User: The target is a LuxR family two-component transcriptional regulator from the Bacteroidota/Chlorobiota group.

Target sequence: MQKIKVFLVDDHKLIRDGIKAHLEEAQDFEIVGEAADGQEAINKLKETTADVVLMDINMDGMDGISCTQILSQELPELNVLALSMLAENQHIKEMIKAGAKGYLLKTATEQEIKQGIRAVYQGQNFYSAEVTQIVMNNLGAANRKKRSRFDPLAPLTSREKEVLALIIKEYSNQEIADELYISKRTVDAHKRNLLEKTGAKNVAGLVVFALNNQILDNE

Starting binder: SNMTLEEIYEKTKRYAKKFLEIKGDKDIFQQLEVLIETIYNHEQWSEEEKIENLERLLRIIKELIQ

Computed backbone of the complex, before any changes:
């Protein structure tokens, strides 16, 4: 009956074509236009009747956050649904503050993309499942830093905490082994566990983790 | 918990409004609103999964109020 009019904004044609293929399979969507950058999107949307815009964030020239801010002022009935390759908490916050009604990953399932479009068209807000978990985790983590109620170090053993402290002091593996009276092989095992438990990709990431969680105030 | 999905949904909305009244942080309140609506209306989650996520969110909101 009535189709949801969808406009696509992404600087990668392959991404736009993939989304179009997903939406054209359903009978309740109509692709009414597309743009490769924010300024093109604004110009076209002023002349195009659209219900929902799928808005890429990272584009050359005018980015999706800036584009969304302008569209929210000039076309307040238009529903903006953000798309991103990665769920970065700052981008999520900025897009929602700019007026976006939802946020998806570009890796979201076809079903999540369709649900997101339907939800924002109906006046609801929407996050994909991965984005939902990231936002909740960030809200809990930020408060725990202030209150220490949830200790991000709780998954770490006493020994892993000791190893982390020495890594931050720039001890070599041999120096850590000597200081803690363990083998270098055991130090390597603790480092692997630290990387897994903190989500850090390397030693530099462990240092960032420690600083963000105020581990070294009592040196 | 013994709360129905509708009960936890309404309670979580109430606590999000309470957070806004106490802390005044409109940006966090907006995020809470999006989370509540997304979880409640999520087509791919079972009723049990929705309840668990809203209970977690309610605990987070209570901590934010403190």
């Amino acid at each position: 009956m009535q189709k949801i009019k969808v406009f696509l904004v992404d600087d990668h044609k392959l991404i736009r074509d993939g989304i179009k293929a997903h939406l054209e399979e359903a009978q309740d969507f109509e692709i009414v236009g597309e743009a490769a950058d924010g300024q093109e999107a604004i110009n076209k949307l002023k002349e195009t009747t659209a219900d929902v815009v799928l808005m890429d964030i990272n584009m050359d020239g005018m980015d999706g956050i800036s584009c969304t801010q302008i569209l929210s002022q000039e076309l307040p009935e238009l529903n903006v649904l953000a798309l991103s390759m990665l769920a970065e908490n700052q981008h999520i916050k900025e897009m929602i503050k700019a007026g976006a009604k939802g946020y998806l990953l570009k890796t979201a399932t076809e079903q999540e993309i369709k649900q997101g479009i339907r939800a924002v068209y109906q006046g609801q807000n929407f996050y994909s499942a991965e984005v939902t978990q990231i936002v909740m985790n960030n809200l809990g983590a930020a408060n725990r830093k202030k209150r220490s109620r949830f200790d991000p170090l709780a998954p770490l053993t006493s020994r892993e905490k000791e190893v982390l402290a020495l890594i931050i002091k720039e001890y070599s593996n041999q120096e850590i082994a000597d200081e803690l009276y363990i083998s270098k092989r055991t130090v390597d095992a603790h480092k692997r566990n630290l990387l897994e438990k903190t989500g850090a990709k390397n030693v530099a990431g462990l240092v960032v983790f420690a600083l963000n969680n105020q581990i070294l105030d009592n040196e | 918990s013994n709360m129905t999905l509708e009960e936890i949904y309404e309670k979580t909305k109430r606590y999000a409004k309470k957070f806004l009244e106490i802390k005044g942080d409109k940006d966090i309140f907006q995020q809470l609103e999006v989370l509540i609506e997304t979880i409640y209306n999520h087509e791919q989650w079972s009723e049990e999964e929705k309840i668990e996520n809203l209970e977690r969110l309610l605990r987070i909101i209570k901590e934010l109020i403190q």

Advisor: Every structure here is modelled and every effect on binding is predicted from those structures, with nothing measured.

User: What does Thr38→Trp in the binder's second helix do?

Advisor: It makes a far poorer predicted binder. Thr38 rests against target Tyr127 and hydrogen-bonds to its backbone, whereas with tryptophan the model finds no reliable binding arrangement. The large ring probably cannot fit where the small hydroxyl-bearing side chain sits. The starting design remains the template, the best so far, on which each round builds.

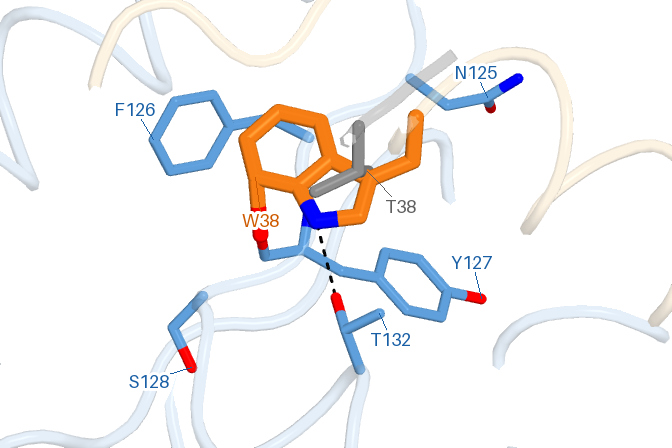
Thr38→Trp, with the old side chain in gray, the new one in orange, and target residues including Tyr127 and Thr132 in blue. In every panel, a dashed line is a polar contact in that particular model; the text counts only contacts that most of the models share.

User: And Glu37→Asp, next door?

Advisor: By the model, binding is about as likely as before. Glu37 hydrogen-bonds to both the backbone and side chain of Asn125, in a target loop. The shorter aspartate keeps only the side-chain bond, which suggests the other adds little. The template stays.

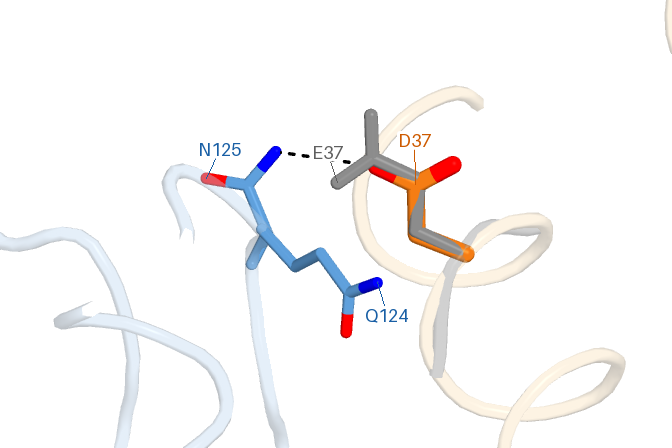
Glu37→Asp beside target Gln124 and Asn125.

User: What about Lys23→Asp with Leu64→Phe?

Advisor: The pair gives a comparable predicted binder and is not kept. In the binder's first helix, Lys23 has no lasting contact, while aspartate meets target Thr157 and forms a backbone-to-backbone hydrogen bond with Arg159. In the third helix, phenylalanine keeps leucine's contact with target Asn143 and adds Leu139. The contacts do not explain why these additions bring no gain.

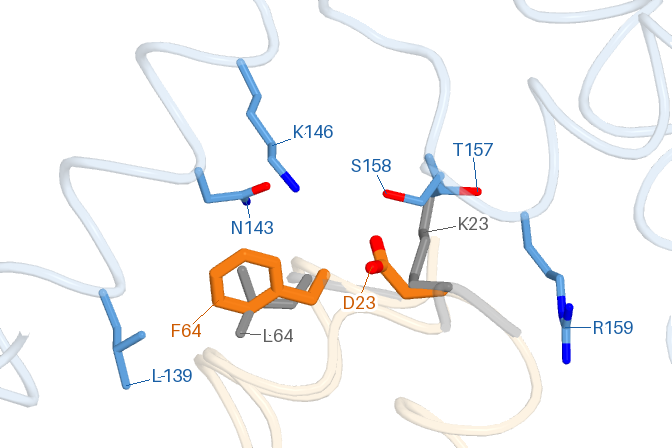
Lys23→Asp and Leu64→Phe, with the old binder overlaid on the new pose, near target Leu139, Asn143, Thr157 and Arg159.

User: How does Glu37→Ser fare?

Advisor: Predicted binding is essentially unchanged, so the template stands. Serine only grazes target Asn125, giving up both hydrogen bonds, and binder Trp45 loses touch with target Thr132. Those interactions appear dispensable.

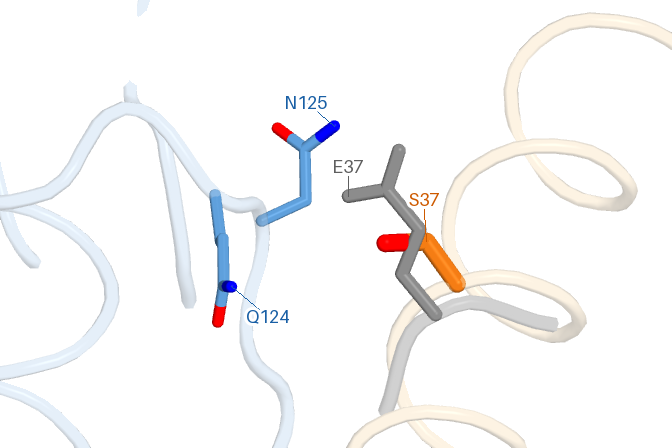
Glu37→Ser beside target Gln124 and Asn125.

User: What if Gln31→Phe is combined with Glu37→Asp?

Advisor: That design is less likely to bind, by the model, and is set aside. Gln31, in the binder's second helix, lies against target Val135; phenylalanine also reaches Lys93 and Ile96. Meanwhile, binder Asp37 holds no stable contact. Since Glu37→Asp alone is neutral, the ring is the likelier cause, perhaps because this site suits a slimmer, polar side chain.

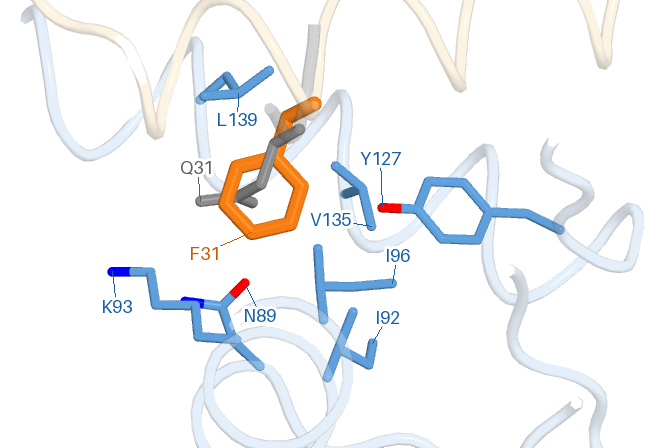
Gln31→Phe among target Lys93, Ile96, Tyr127 and Val135.

User: What comes of Gln30→Leu with His42→Tyr?

Advisor: The result is a better predicted binder. Leucine, in the second helix, drops glutamine's hydrogen bond to the backbone of target Ile96 but still sits against that nonpolar residue. In the following binder loop, His42 only brushes target Glu112, Gln115 and Ala129. Tyrosine settles against Glu112, Phe126 and Ala129 and hydrogen-bonds to Glu112, plausibly thanks to its longer reach. Binder Trp45 loses its contact with target Thr132. Either substitution could supply the gain, and both enter the template.

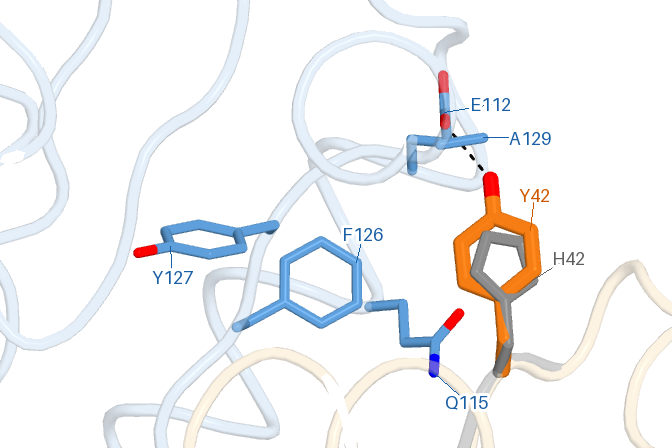
His42→Tyr near target Glu112, Gln115, Phe126 and Ala129.

User: And Val34→Ile with Asn53→Leu?

Advisor: Together they leave the design about as likely to bind, by the model, and the template stays. Binder Val34 touches target Asn125 and Tyr127, and isoleucine adds Ile96. In the third helix, leucine trades Asn53's hydrogen bond with target Gln133 for a glancing contact with Met136.

Elsewhere, binder Tyr42 gains a bond to the backbone of target Ala129, and binder Trp45 meets target Ala129 and Thr132. Binder Ile39 and Leu57 both leave target Met136. Gains and losses may cancel.

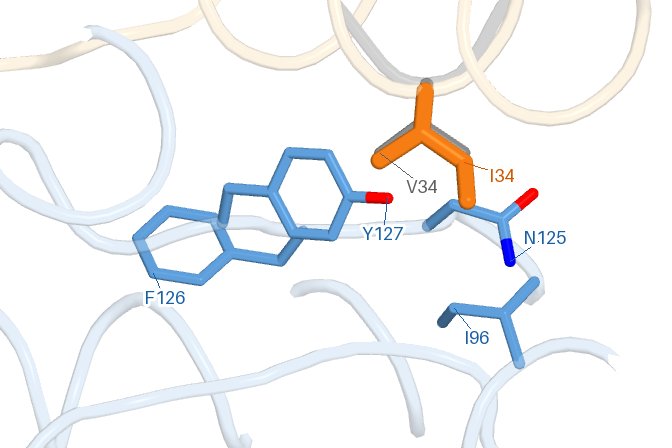
Val34→Ile near target Ile96, Asn125 and Tyr127.

User: What does Val34→Ile do alone?

Advisor: It makes binding more likely, by the model, and joins the template. The extra methyl group again reaches target Ile96 while the Asn125 and Tyr127 contacts remain, probably filling a small nonpolar gap beside the binder's second helix. Binder Gln44 also gains a hydrogen bond to target Thr109. This suggests that Asn53→Leu offsets the benefit in the previous round.

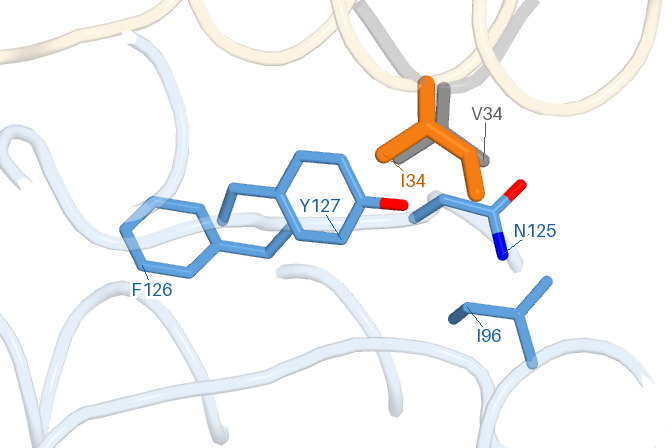
Val34→Ile with target Ile96, Asn125, Phe126 and Tyr127.

User: How about Leu35→Phe with Asn41→Glu?

Advisor: This is a much poorer predicted binder, and neither substitution is kept. Leu35, midway along the second helix, nestles among target Tyr127, Thr132, Val135 and Met136; phenylalanine loses Met136. The backbone bond from binder Asn41 to target Gln115 disappears, and glutamate merely skims Gln124.

Binder Asn53 picks up target Met136, but binder Gln31 and Thr38 lose their hydrogen bonds to target Tyr127, and Gln31 leaves target Val135. The ring may wedge the helix out of place, though the two substitutions cannot be separated here.

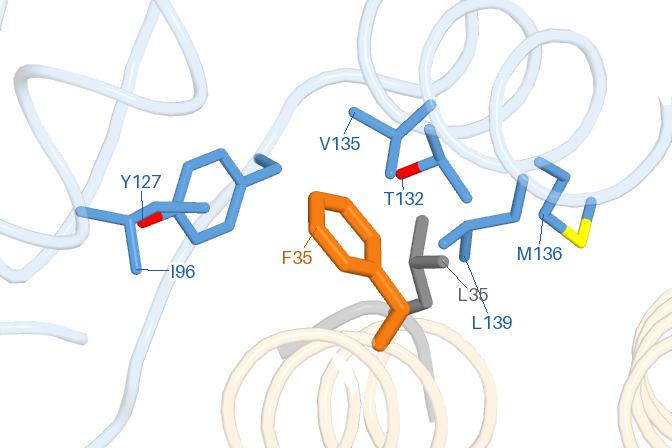
Leu35→Phe among target Tyr127, Thr132, Val135 and Met136.

User: What happens with Arg56→Phe?

Advisor: By the model, the design becomes far less likely to bind. From the binder's third helix, Arg56 lies along target Met136 and hydrogen-bonds to Gln133 and Asn137. Phenylalanine preserves the Met136 contact but has no polar group for those amides, which probably explains the drop. The template keeps arginine.

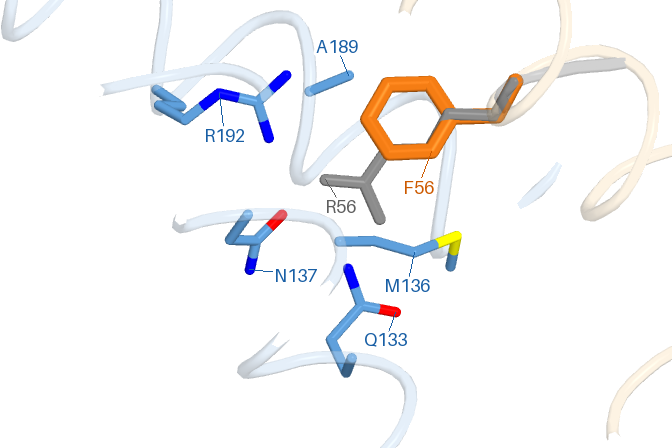
Arg56→Phe, with the old binder overlaid on the new pose, near target Gln133, Met136 and Asn137.

User: And Ile28→Thr with Asn53→Gln?

Advisor: Neither a better nor a poorer predicted binder emerges, so the template holds. Ile28, early in the second helix, leans on target Leu139, which the smaller threonine hardly reaches. Glutamine maintains asparagine's hydrogen bond to target Gln133, while binder Ile39 loses target Met136. Retaining an amide may help make the pair tolerable.

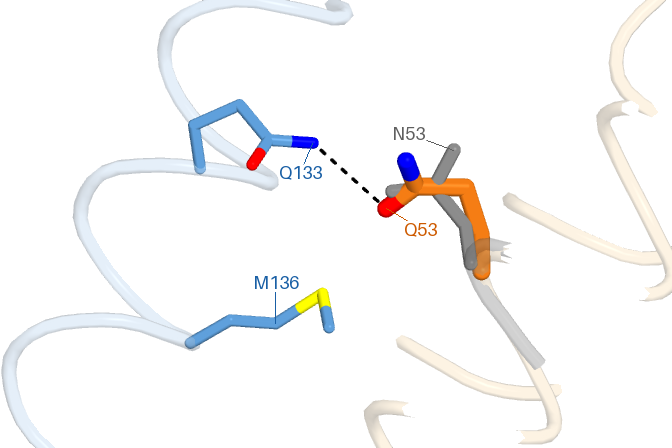
Asn53→Gln beside target Gln133 and Met136.

User: What do Ile34→Phe and Leu35→Met do together?

Advisor: They yield a far poorer predicted binder and are discarded. Phenylalanine keeps isoleucine's partners and extends to target Lys101 and Gly102, while methionine loses leucine's contact with target Thr132. Hydrogen bonds from binder Gln31 and Gln44 to target Tyr127 and Thr109 vanish, as does binder Ile39's contact with target Met136. Crowding by the ring, a looser methionine fit, or both could be responsible.

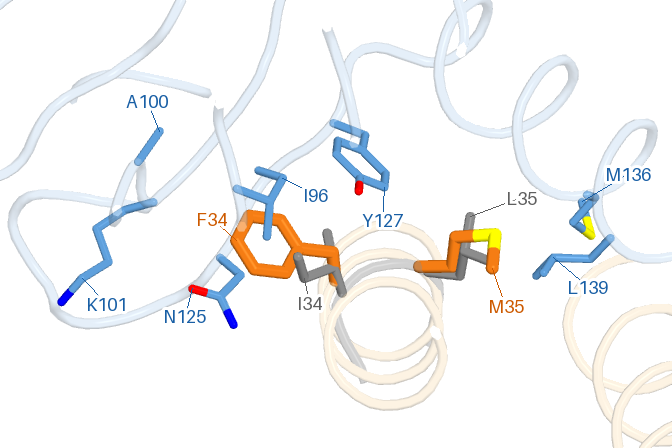
Ile34→Phe and Leu35→Met near target Ile96, Lys101, Tyr127 and Met136.

User: And Ile34→Tyr with Asn53→Val?

Advisor: Binding is much less likely, by the model, and the template is unchanged. Tyrosine adds target Lys101 to isoleucine's contacts and hydrogen-bonds to the backbone of Ala100. Valine touches target Met136 but cannot make asparagine's bond to Gln133. Binder Gln31 gains target Lys93, yet binder Gln31, Ile39 and Gln44 suffer the same losses as in the previous round. That repetition hints that a ring at position 34 displaces the binder, although neither round isolates it.

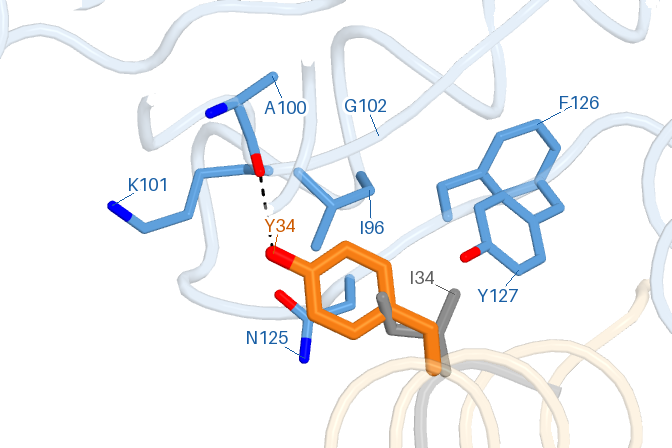
Ile34→Tyr near target Ile96, Ala100, Lys101 and Tyr127.

User: What does Tyr42→Trp do?

Advisor: Tryptophan makes a poorer predicted binder. It covers target Glu112, Phe126 and Ala129 as tyrosine does and adds Ser128, but the hydrogen bond to Glu112 is gone. Binder Gln44 also loses its bond to target Thr109. A well-placed hydroxyl seems worth more here than extra ring surface, and tyrosine stays.

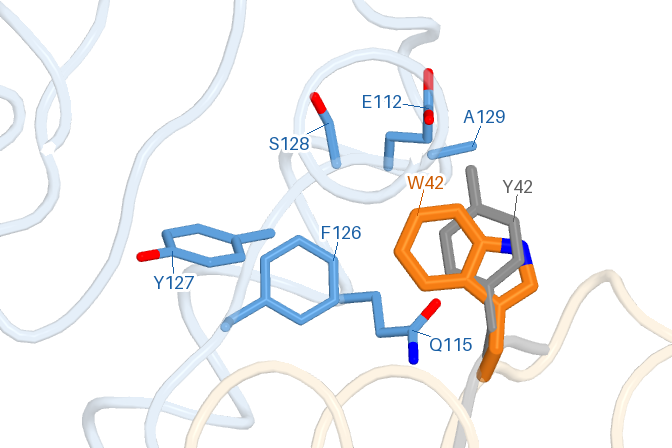
Tyr42→Trp near target Glu112, Phe126, Ser128 and Ala129.

User: How does Asp27→Glu turn out?

Advisor: The model finds it about equally likely to bind, so aspartate remains. Either acid forms a salt bridge from the binder's second helix to target Lys97, whose flexible side chain presumably accommodates both lengths.

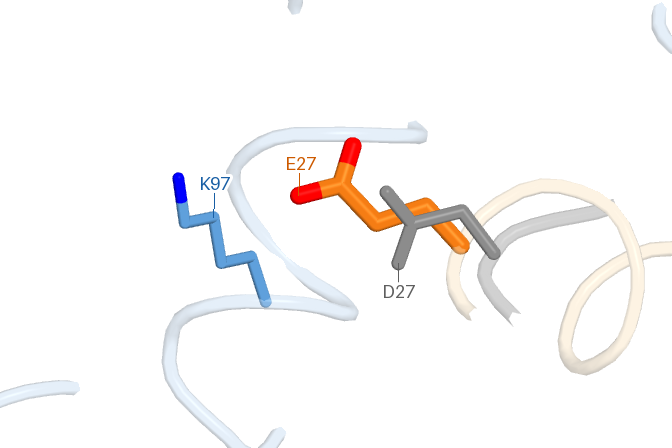
Asp27→Glu beside target Lys97.

User: Which design is best overall?

Advisor: The template carrying Gln30→Leu, Val34→Ile and His42→Tyr, a far better predicted binder than the start.

Its sequence: SNMTLEEIYEKTKRYAKKFLEIKGDKDIFLQLEILIETIYNYEQWSEEEKIENLERLLRIIKELIQ

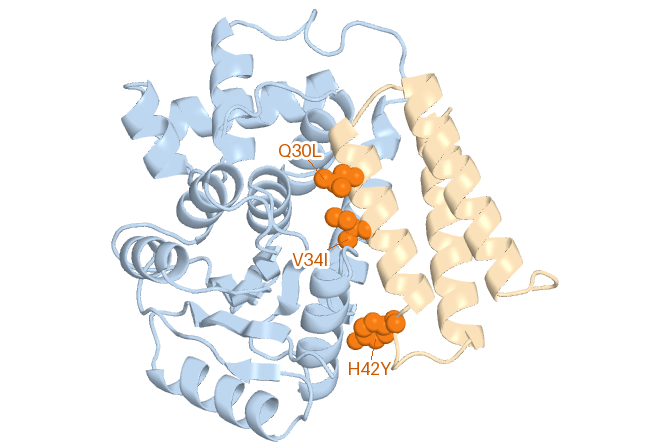
The whole final complex, with the target in pale blue, the binder in pale orange, and binder Leu30, Ile34 and Tyr42 as orange spheres.

User: What does this target want from a binder?

Advisor: The predictions favor a second helix fitted closely against target Ile96, Tyr127 and the helix bearing Thr132 to Met136. On the binder, that means aliphatic Ile34 and Leu35, small hydroxyl-bearing Thr38 and polar Gln31. They also favor Leu30 together with Tyr42, whose hydroxyl reaches target Glu112. In the third helix, Arg56 and probably an amide at position 53 suit the polar patch around target Gln133 and Asn137.

Binder position 27 accepts either acid, and positions 23, 28, 37 and 64 tolerate the substitutions tried. The predictions argue against giving up the hydrogen bonds at 42 and 56, and against aromatic rings at 31, 34, 35 and 38, although only the ring at 38 is tested alone.